# Reading a minibinder interface on a DUF4488 protein

The target is a DUF4488 domain-containing protein from Sphingobacteriaceae. Its site lies across beta strands that present aromatic, polar and charged side chains.

Target sequence: MLLKSLKSIAILITVLTTFSCRTVERANQKEIKPFVGIWNDTTNPGSKVVFKSDGSFYNIAKENERQIVTHSGTFKVLSDNMYVLTITDARPDATYDLKGRQYANYYTLGSDKKTMKTSGVVDGRNGGKPLVWTCNLVKVDKLD

The starting design is a helical minibinder of 66 residues: DSVAFYSRLIDSLLENGFIDDDTYALFKAKLQELADGKITAKEFLVFLAHNSDDKALDFINKFLQQ

Structure prediction before any mutation:
């Protein structure tokens, strides 16, 4: 009796939690769908950004013919011209203050959804000067 | 204080030929939004970046680091 009641409550809570997460995930995928993919940074050759359908992202640089992840985290699209990165991991030797930071960025999608111009500001470490940046991104089918 | 600093940035962009008169007017209007508290300094700088070519952007970063 008691064991069956506890299992029933746990199942109900799990179903409600799963349903809520599913609904949020569907809404996120509609908003982020134009971002999802692999993007070459034509402004900085060898650099790529990957936006994933689960709401995660990672940035790549090319060093000595190898692709390395420079930073990663999650993203959300806030509007038709703004998105936010939450950076959860970054190279320890990054020039700018990345790990644990949120950055709101501006974007303009091309009409074919295959190009995107993005801009932002990253903070310097220990009160250092910021970097104001712009990237011109082209969507590609493969990382290489 | 920061408004005066950014006003000097925009003036310097024009004086050094990195932006034209139309872009100067656009950036001055955006600076007024910052002065009015309608946007943050980061939102202002992102707007400048998004409306700047590579040479203007390089000048902005050098100005900010001086």
């Amino acid at each position: 009796m008691l064991l069956k009641s506890l299992k029933s409550i746990a199942i109900l809570i799990t179903v409600l939690t799963t349903f809520s997460c599913r609904t949020v995930e569907r809404a996120n995928q509609k908003e982020i769908k134009p971002f999802v993919g692999i993007w070459n940074d034509t402004t900085n050759p060898g650099s790529k950004v990957v936006f994933k359908s689960d709401g995660s992202f990672y940035n790549i640089a090319k060093e000595n013919e190898r692709q390395i992840v420079t930073h990663s985290g999650t993203f959300k699209v806030l509007s038709d011209n703004m998105y936010v990165l939450t950076i959860t991991d970054a190279r320890p030797d990054a020039t700018y203050d990345l790990k644990g930071r949120q950055y709101a960025n501006y974007y303009t999608l091309g009409s074919d959804k295959k190009t995107m111009k993005t801009s932002g500001v990253v903070d310097g470490r220990n009160g250092g000067k910021p970097l104001v940046w712009t990237c011109n991104l082209v969507k590609v089918d493969k990382l290489d | 204080d920061s408004v005066a600093f950014y006003s000097r940035l925009i003036d310097s962009l024009l004086e050094n030929g990195f932006i034209d008169d139309d872009t100067y007017a656009l950036f001055k209007a955006k600076l007024q939004e910052l002065a009015d508290g309608k946007i943050t300094a980061k939102e202002f700088l992102v707007f400048l970046a998004h409306n700047s070519d590579d040479k203007a952007l390089d000048f902005i970063n050098k100005f900010l680091q001086q």

Every structure and outcome here is a computed prediction, untested by experiment. Each mutant is compared with the reference, meaning the best design so far, and a mutation carries forward only if it improves on that design.

## The loop and the helices around it

Q: Binder Ser52, in a loop, just grazes target Lys117. Is there any binding benefit from arginine in place of Ser52?

A: None; it is a predicted liability. Arginine also only grazes Lys117, so the contacts do not explain the loss.

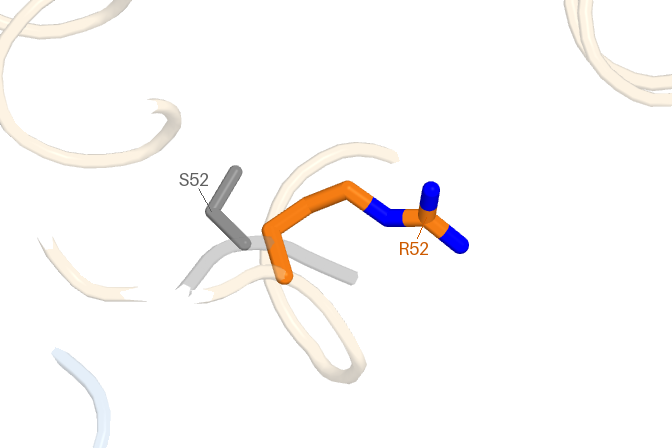
Arginine (orange) in place of Ser52 (gray), with no target residue, blue in other close-ups, near enough to draw. Only one of the repeated predictions is pictured each time, with dashes for its possible hydrogen bonds; the discussion ignores those that don't recur across predictions.

Q: Binder Asn61, on helix 4, rests against target Val132 and hydrogen-bonds to its backbone. Does tyrosine in place of Asn61 improve binding?

A: No, predicted binding is far worse. The mutant cannot be placed reliably on the target. Perhaps a bulky ring cannot stand in for a short amide reaching a strand's backbone.

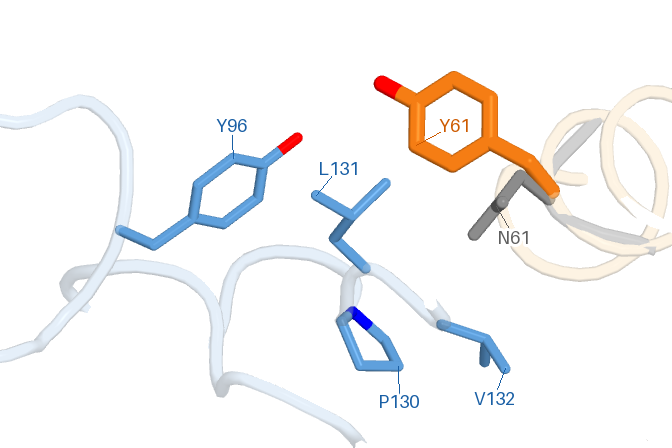
Tyrosine in place of Asn61, overlaid on the reference pose, with target Tyr96, Pro130, Leu131 and Val132.

Q: Binder Glu33, on helix 2, has no lasting target contact. How does aspartate in place of Glu33 alter the interaction?

A: The modelled interaction is essentially unaltered. Aspartate keeps the charge and also stays clear of the target, although binder Val46 now meets target Val121.

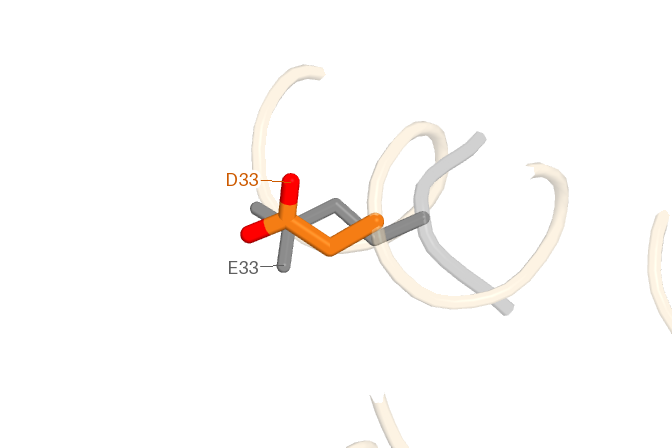
Aspartate in place of Glu33, with no target residue nearby.

## Helix 3 and the adjoining loop

Q: Binder His50, on helix 3, nestles against target Tyr106, Tyr107, Lys117, Thr118 and Ser119. It hydrogen-bonds to Thr108 and Ser119 and has a backbone hydrogen bond with Lys117. True or false: with threonine in place of His50, mutant and reference bind about equally?

A: False; the mutant is predicted to bind far worse. Threonine merely brushes target Lys117, Ser119 and Thr134, and binder Ala49 loses its backbone hydrogen bond to Thr134. Threonine is probably too short to fill this space.

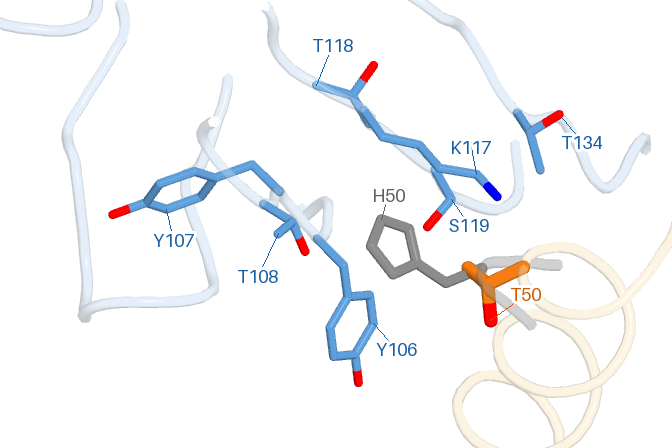
Threonine in place of His50, with target residues including Lys117, Ser119 and Thr134.

Q: Is there any benefit from tryptophan in place of His50, among those same neighbours?

A: None; computed binding is worse. Tryptophan keeps the broad packing and the backbone bond with target Lys117, but loses the hydrogen bonds to Thr108 and Ser119. Packing alone seems insufficient.

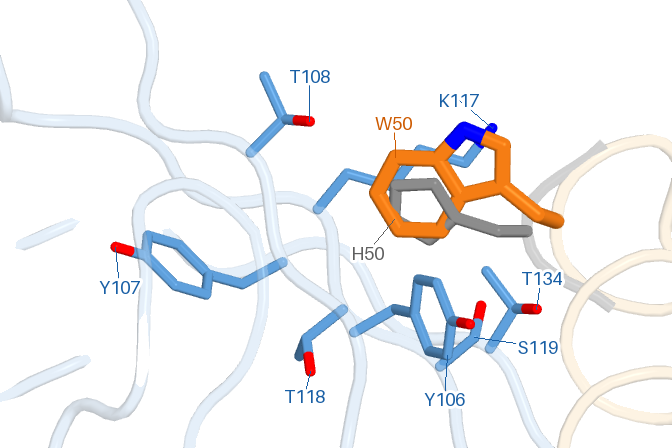
Tryptophan in place of His50, with target residues including Tyr106, Thr108 and Ser119.

Q: Back in the loop, where the binder's serine skims target Lys117, does glutamate in place of Ser52 improve binding?

A: No, it is expected to bind worse, despite a new backbone hydrogen bond with Lys117 and contact between binder Val46 and target Val121. Since long side chains of either charge lose ground, the loop may prefer a small residue.

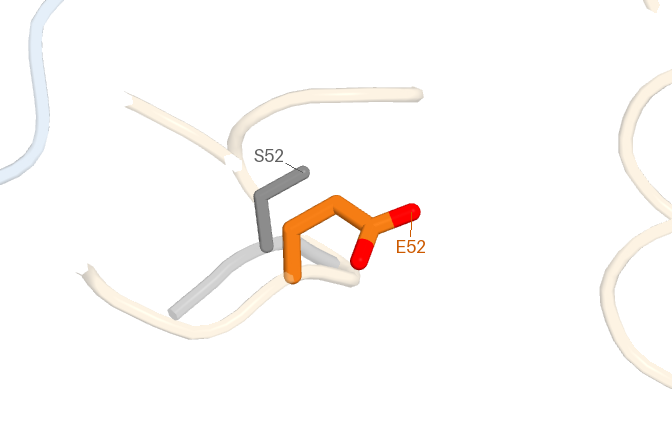
Glutamate in place of Ser52, with no target residue close enough to draw.

Q: How does arginine in place of His50, the binder's ring against target Tyr106 and Ser119, alter the interaction?

A: The predicted interaction is greatly diminished. Arginine hydrogen-bonds to target Thr108 and Ser119 but packs only against Tyr106. Some packing shifts elsewhere, and binder Ala49 loses its bond to target Thr134. Hydrogen bonds alone seem insufficient too.

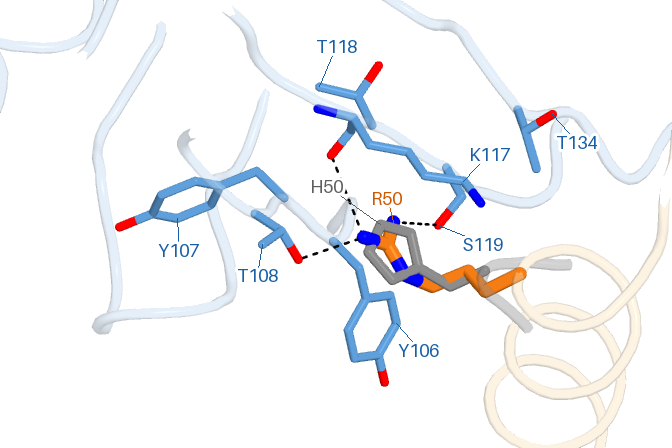
Arginine in place of His50, with target residues including Tyr106, Thr108 and Ser119.

Q: Binder Glu43, on helix 3, makes no persistent contact with the target. Is there any benefit from valine in place of Glu43?

A: Yes, a predicted benefit, and this mutant becomes the reference. Valine settles against target Met82, while binder Val46 gains contact with target Val121. A nonpolar side chain probably suits methionine better than a carboxylate, which favors water.

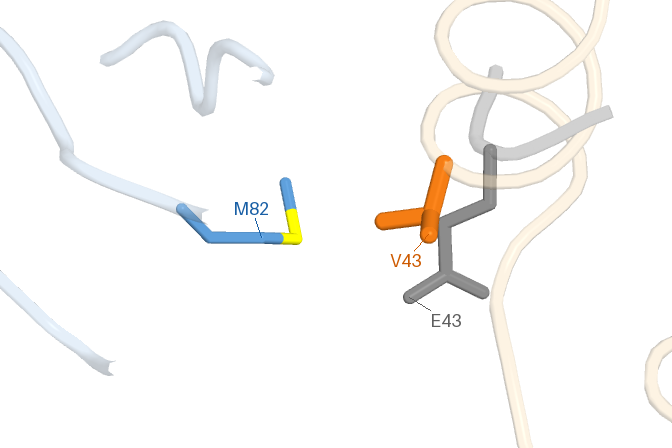
Valine in place of Glu43, with target Met82.

Q: Binder Lys42, on helix 3, forms a salt bridge with target Asp123, touches Val121 and lies near the like-charged Arg101. Does tyrosine in place of Lys42 improve binding?

A: No, modelled binding is far worse. Tyrosine lies against target Tyr103, Ala104 and Val121 and hydrogen-bonds to the backbones of the latter two, while binder Gln65 bonds to the backbone of target Pro130. These gains apparently cannot replace the salt bridge.

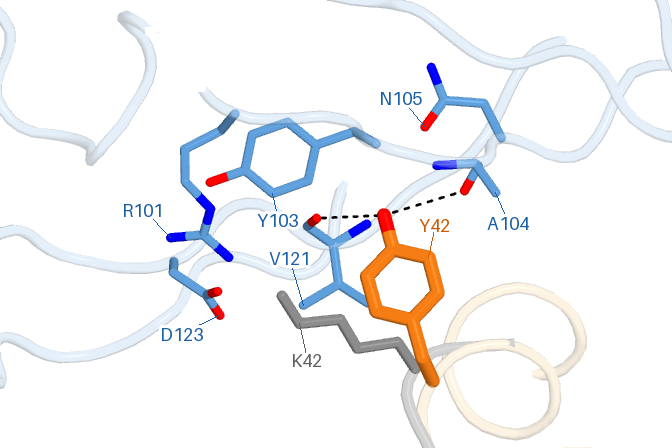
Tyrosine in place of Lys42, with target residues including Tyr103, Ala104, Val121 and Asp123.

Q: The binder's histidine both packs broadly and bonds to target Thr108 and Ser119. True or false: glutamine in place of His50 leaves binding about equal?

A: False; predicted binding is far worse. Glutamine retains only packing with target Tyr106 and a hydrogen bond to Ser119, and binder Val46, Phe47 and Ala49 lose contacts. A ring here may help seat the surrounding helix.

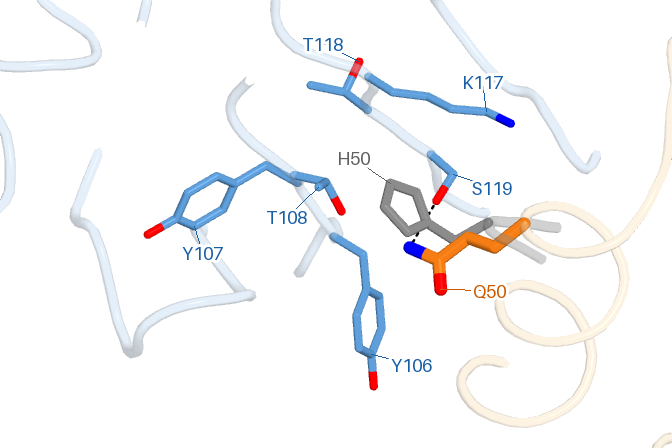
Glutamine in place of His50, with target residues including Tyr106 and Ser119.

## The rim and beyond

Q: Binder Ser12, on helix 1, has no regular target partner. Is there any benefit from alanine in place of Ser12?

A: No benefit and no harm are predicted. Alanine finds no partner either, which probably explains the indifference.

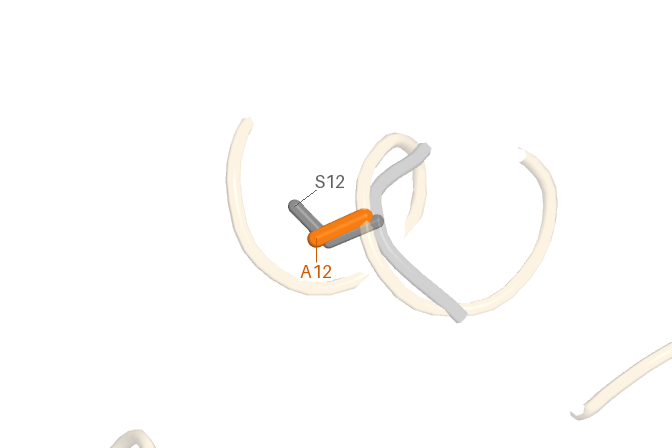
Alanine in place of Ser12, with no target residue nearby.

Q: Binder Leu64, on helix 4, lightly touches target Lys129 and Val132. Does glutamine in place of Leu64 improve binding?

A: No, computed binding is worse. Glutamine brushes only Val132. Such faint contacts explain little, though leucine may supply useful nonpolar cover at the rim.

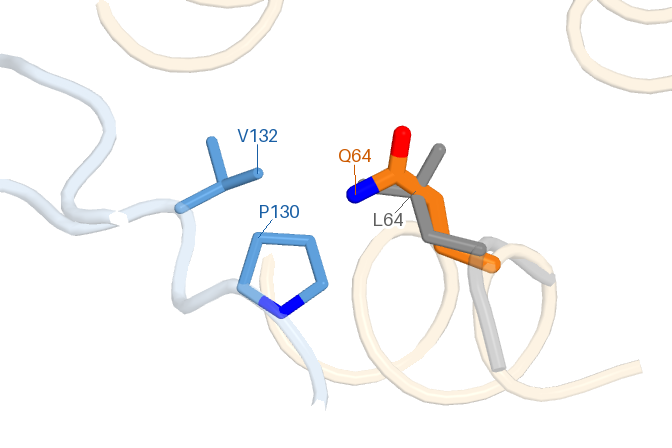
Glutamine in place of Leu64, with target Pro130 and Val132.

Q: Binder Thr23, on helix 2, has no sustained target contact. How does lysine in place of Thr23 alter the interaction?

A: It leaves the predicted interaction about the same. The added charge also finds no lasting partner on the target.

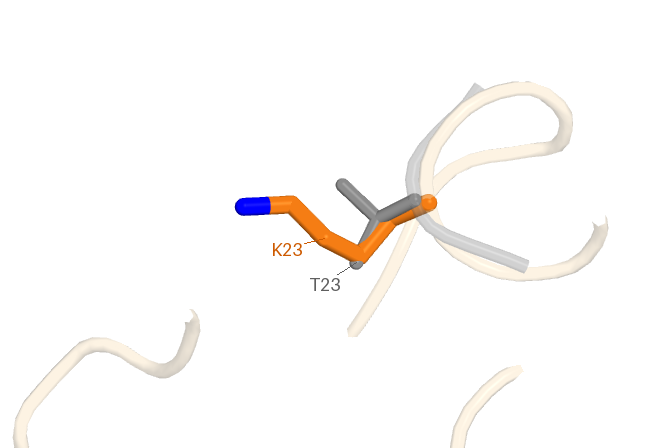
Lysine in place of Thr23, with no target residue nearby.

Q: Binder Phe5, on helix 1, likewise lacks a lasting target contact. True or false: with arginine in place of Phe5, mutant and reference bind about equally?

A: False; the mutant is predicted to bind better, so Arg5 joins Val43 in the reference. Arginine itself does not engage the target. Binder Asn61 gains packing with target Leu131, but the contacts leave the cause unclear.

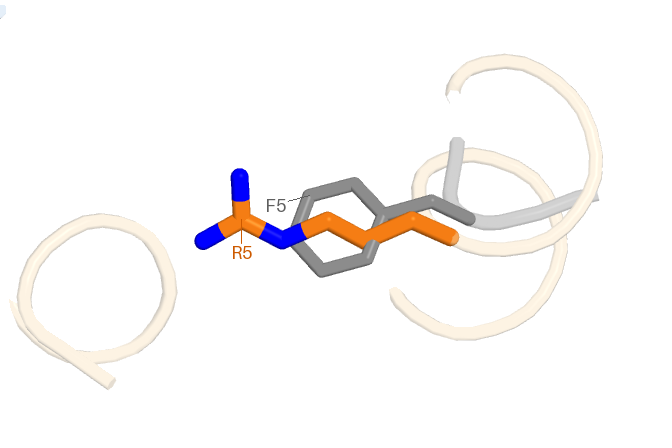
Arginine in place of Phe5, with no target residue nearby.

## The contact face of helices 3 and 4

Q: Binder Phe47, on helix 3, leans on target Tyr106. Is there any benefit from aspartate in place of Phe47?

A: Neither benefit nor harm is expected. Aspartate still touches Tyr106 and adds a hydrogen bond to it, which may offset the missing ring.

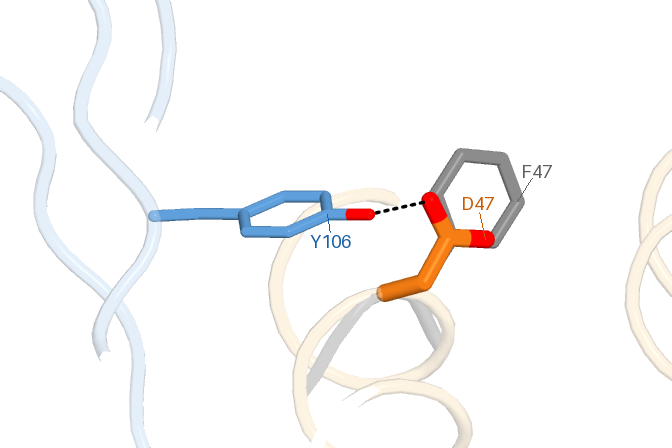
Aspartate in place of Phe47, with target Tyr106.

Q: Binder Leu57, on helix 4, sits against target Val132 and Trp133. Does asparagine in place of Leu57 improve binding?

A: No, predicted binding stays about the same. Asparagine keeps the Val132 contact, and binder Leu64 shifts from target Val132 to Pro130. The contact with Trp133 appears dispensable.

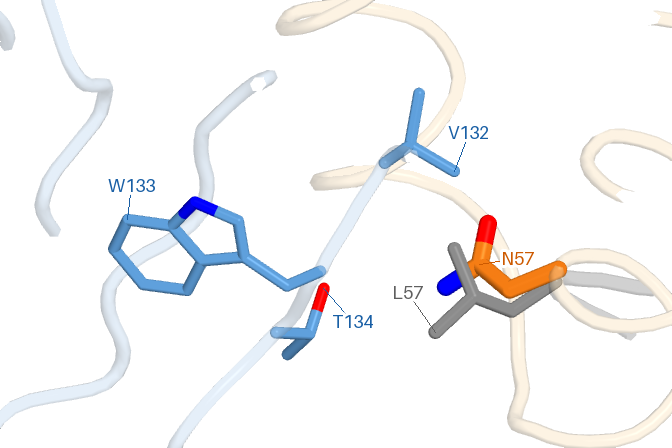
Asparagine in place of Leu57, with target Val132, Trp133 and Thr134.

Q: How does phenylalanine in place of His50, the hydrogen-bond partner of target Thr108 and Ser119, alter the interaction?

A: The modelled interaction is diminished. Phenylalanine preserves the packing and has backbone hydrogen bonds with target Lys117 and Ser119, but its ring cannot make histidine's polar contacts. As with tryptophan, keeping a ring seems to limit the damage.

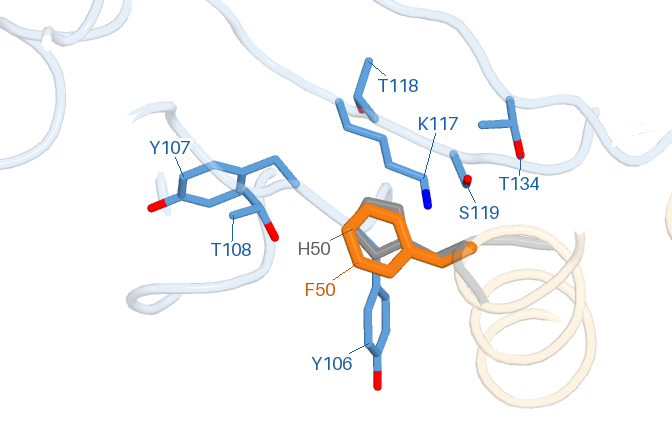
Phenylalanine in place of His50, with target residues including Tyr106, Thr108, Lys117 and Ser119.

Q: Binder Val46, on helix 3, contacts target Asn105, Tyr106, Ser119, Gly120 and Val121. True or false: alanine in place of Val46 leaves binding about equal?

A: False; predicted binding improves, and the mutation is kept. Alanine touches only Tyr106 and Gly120. Binder Val43 now reaches target Tyr106, while binder Leu64 loses contact with target Val132. A smaller side chain may let helix 3 sit closer to the strands.

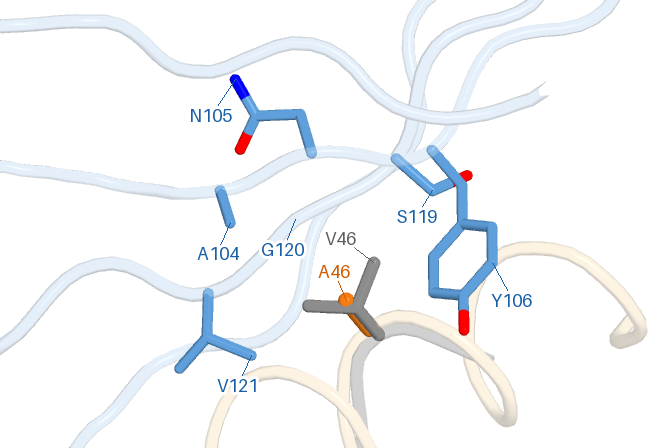
Alanine in place of Val46, with target residues including Tyr106, Gly120 and Val121.

## The whole interface

The best design overall has arginine in place of Phe5, valine in place of Glu43 and alanine in place of Val46. It is predicted to bind far better than the start, with a confidently modelled interface.

Final sequence: DSVARYSRLIDSLLENGFIDDDTYALFKAKLQELADGKITAKVFLAFLAHNSDDKALDFINKFLQQ

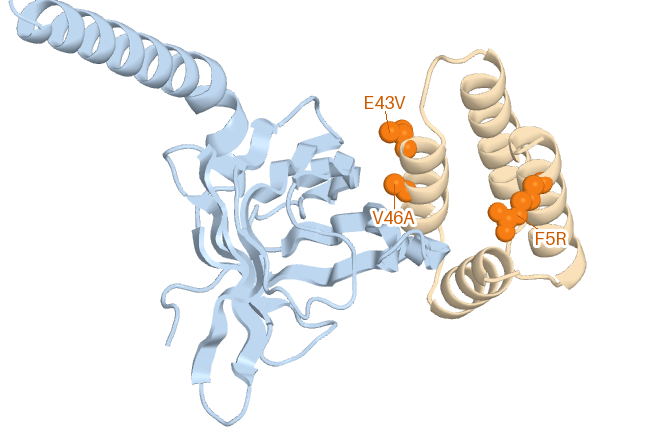
The final complex, with the target pale blue, the binder pale orange and side chains that differ from the start as orange spheres.

What does this target want from a binder? The predictions favor an interface carried by helices 3 and 4. Binder position 50 is best served by histidine, which combines ring packing with hydrogen bonds to target Thr108 and Ser119. They also favor keeping binder Lys42 opposite target Asp123, and binder Asn61 at the backbone of target Val132.

Around these, the predictions favor modest nonpolar side chains on the binder: valine at 43 beside target Met82, alanine at 46 over target Gly120, and leucine at 64. Arginine at 5 helps for unclear reasons, while positions 12, 23, 33, 47 and 57 tolerate the mutations tried.

The changes to avoid are long charged residues at 52, glutamine at 64 and, above all, tyrosine at 42 or 61 or loss of the ring at 50. Fit and chemistry appear to matter more here than how many target residues a side chain touches.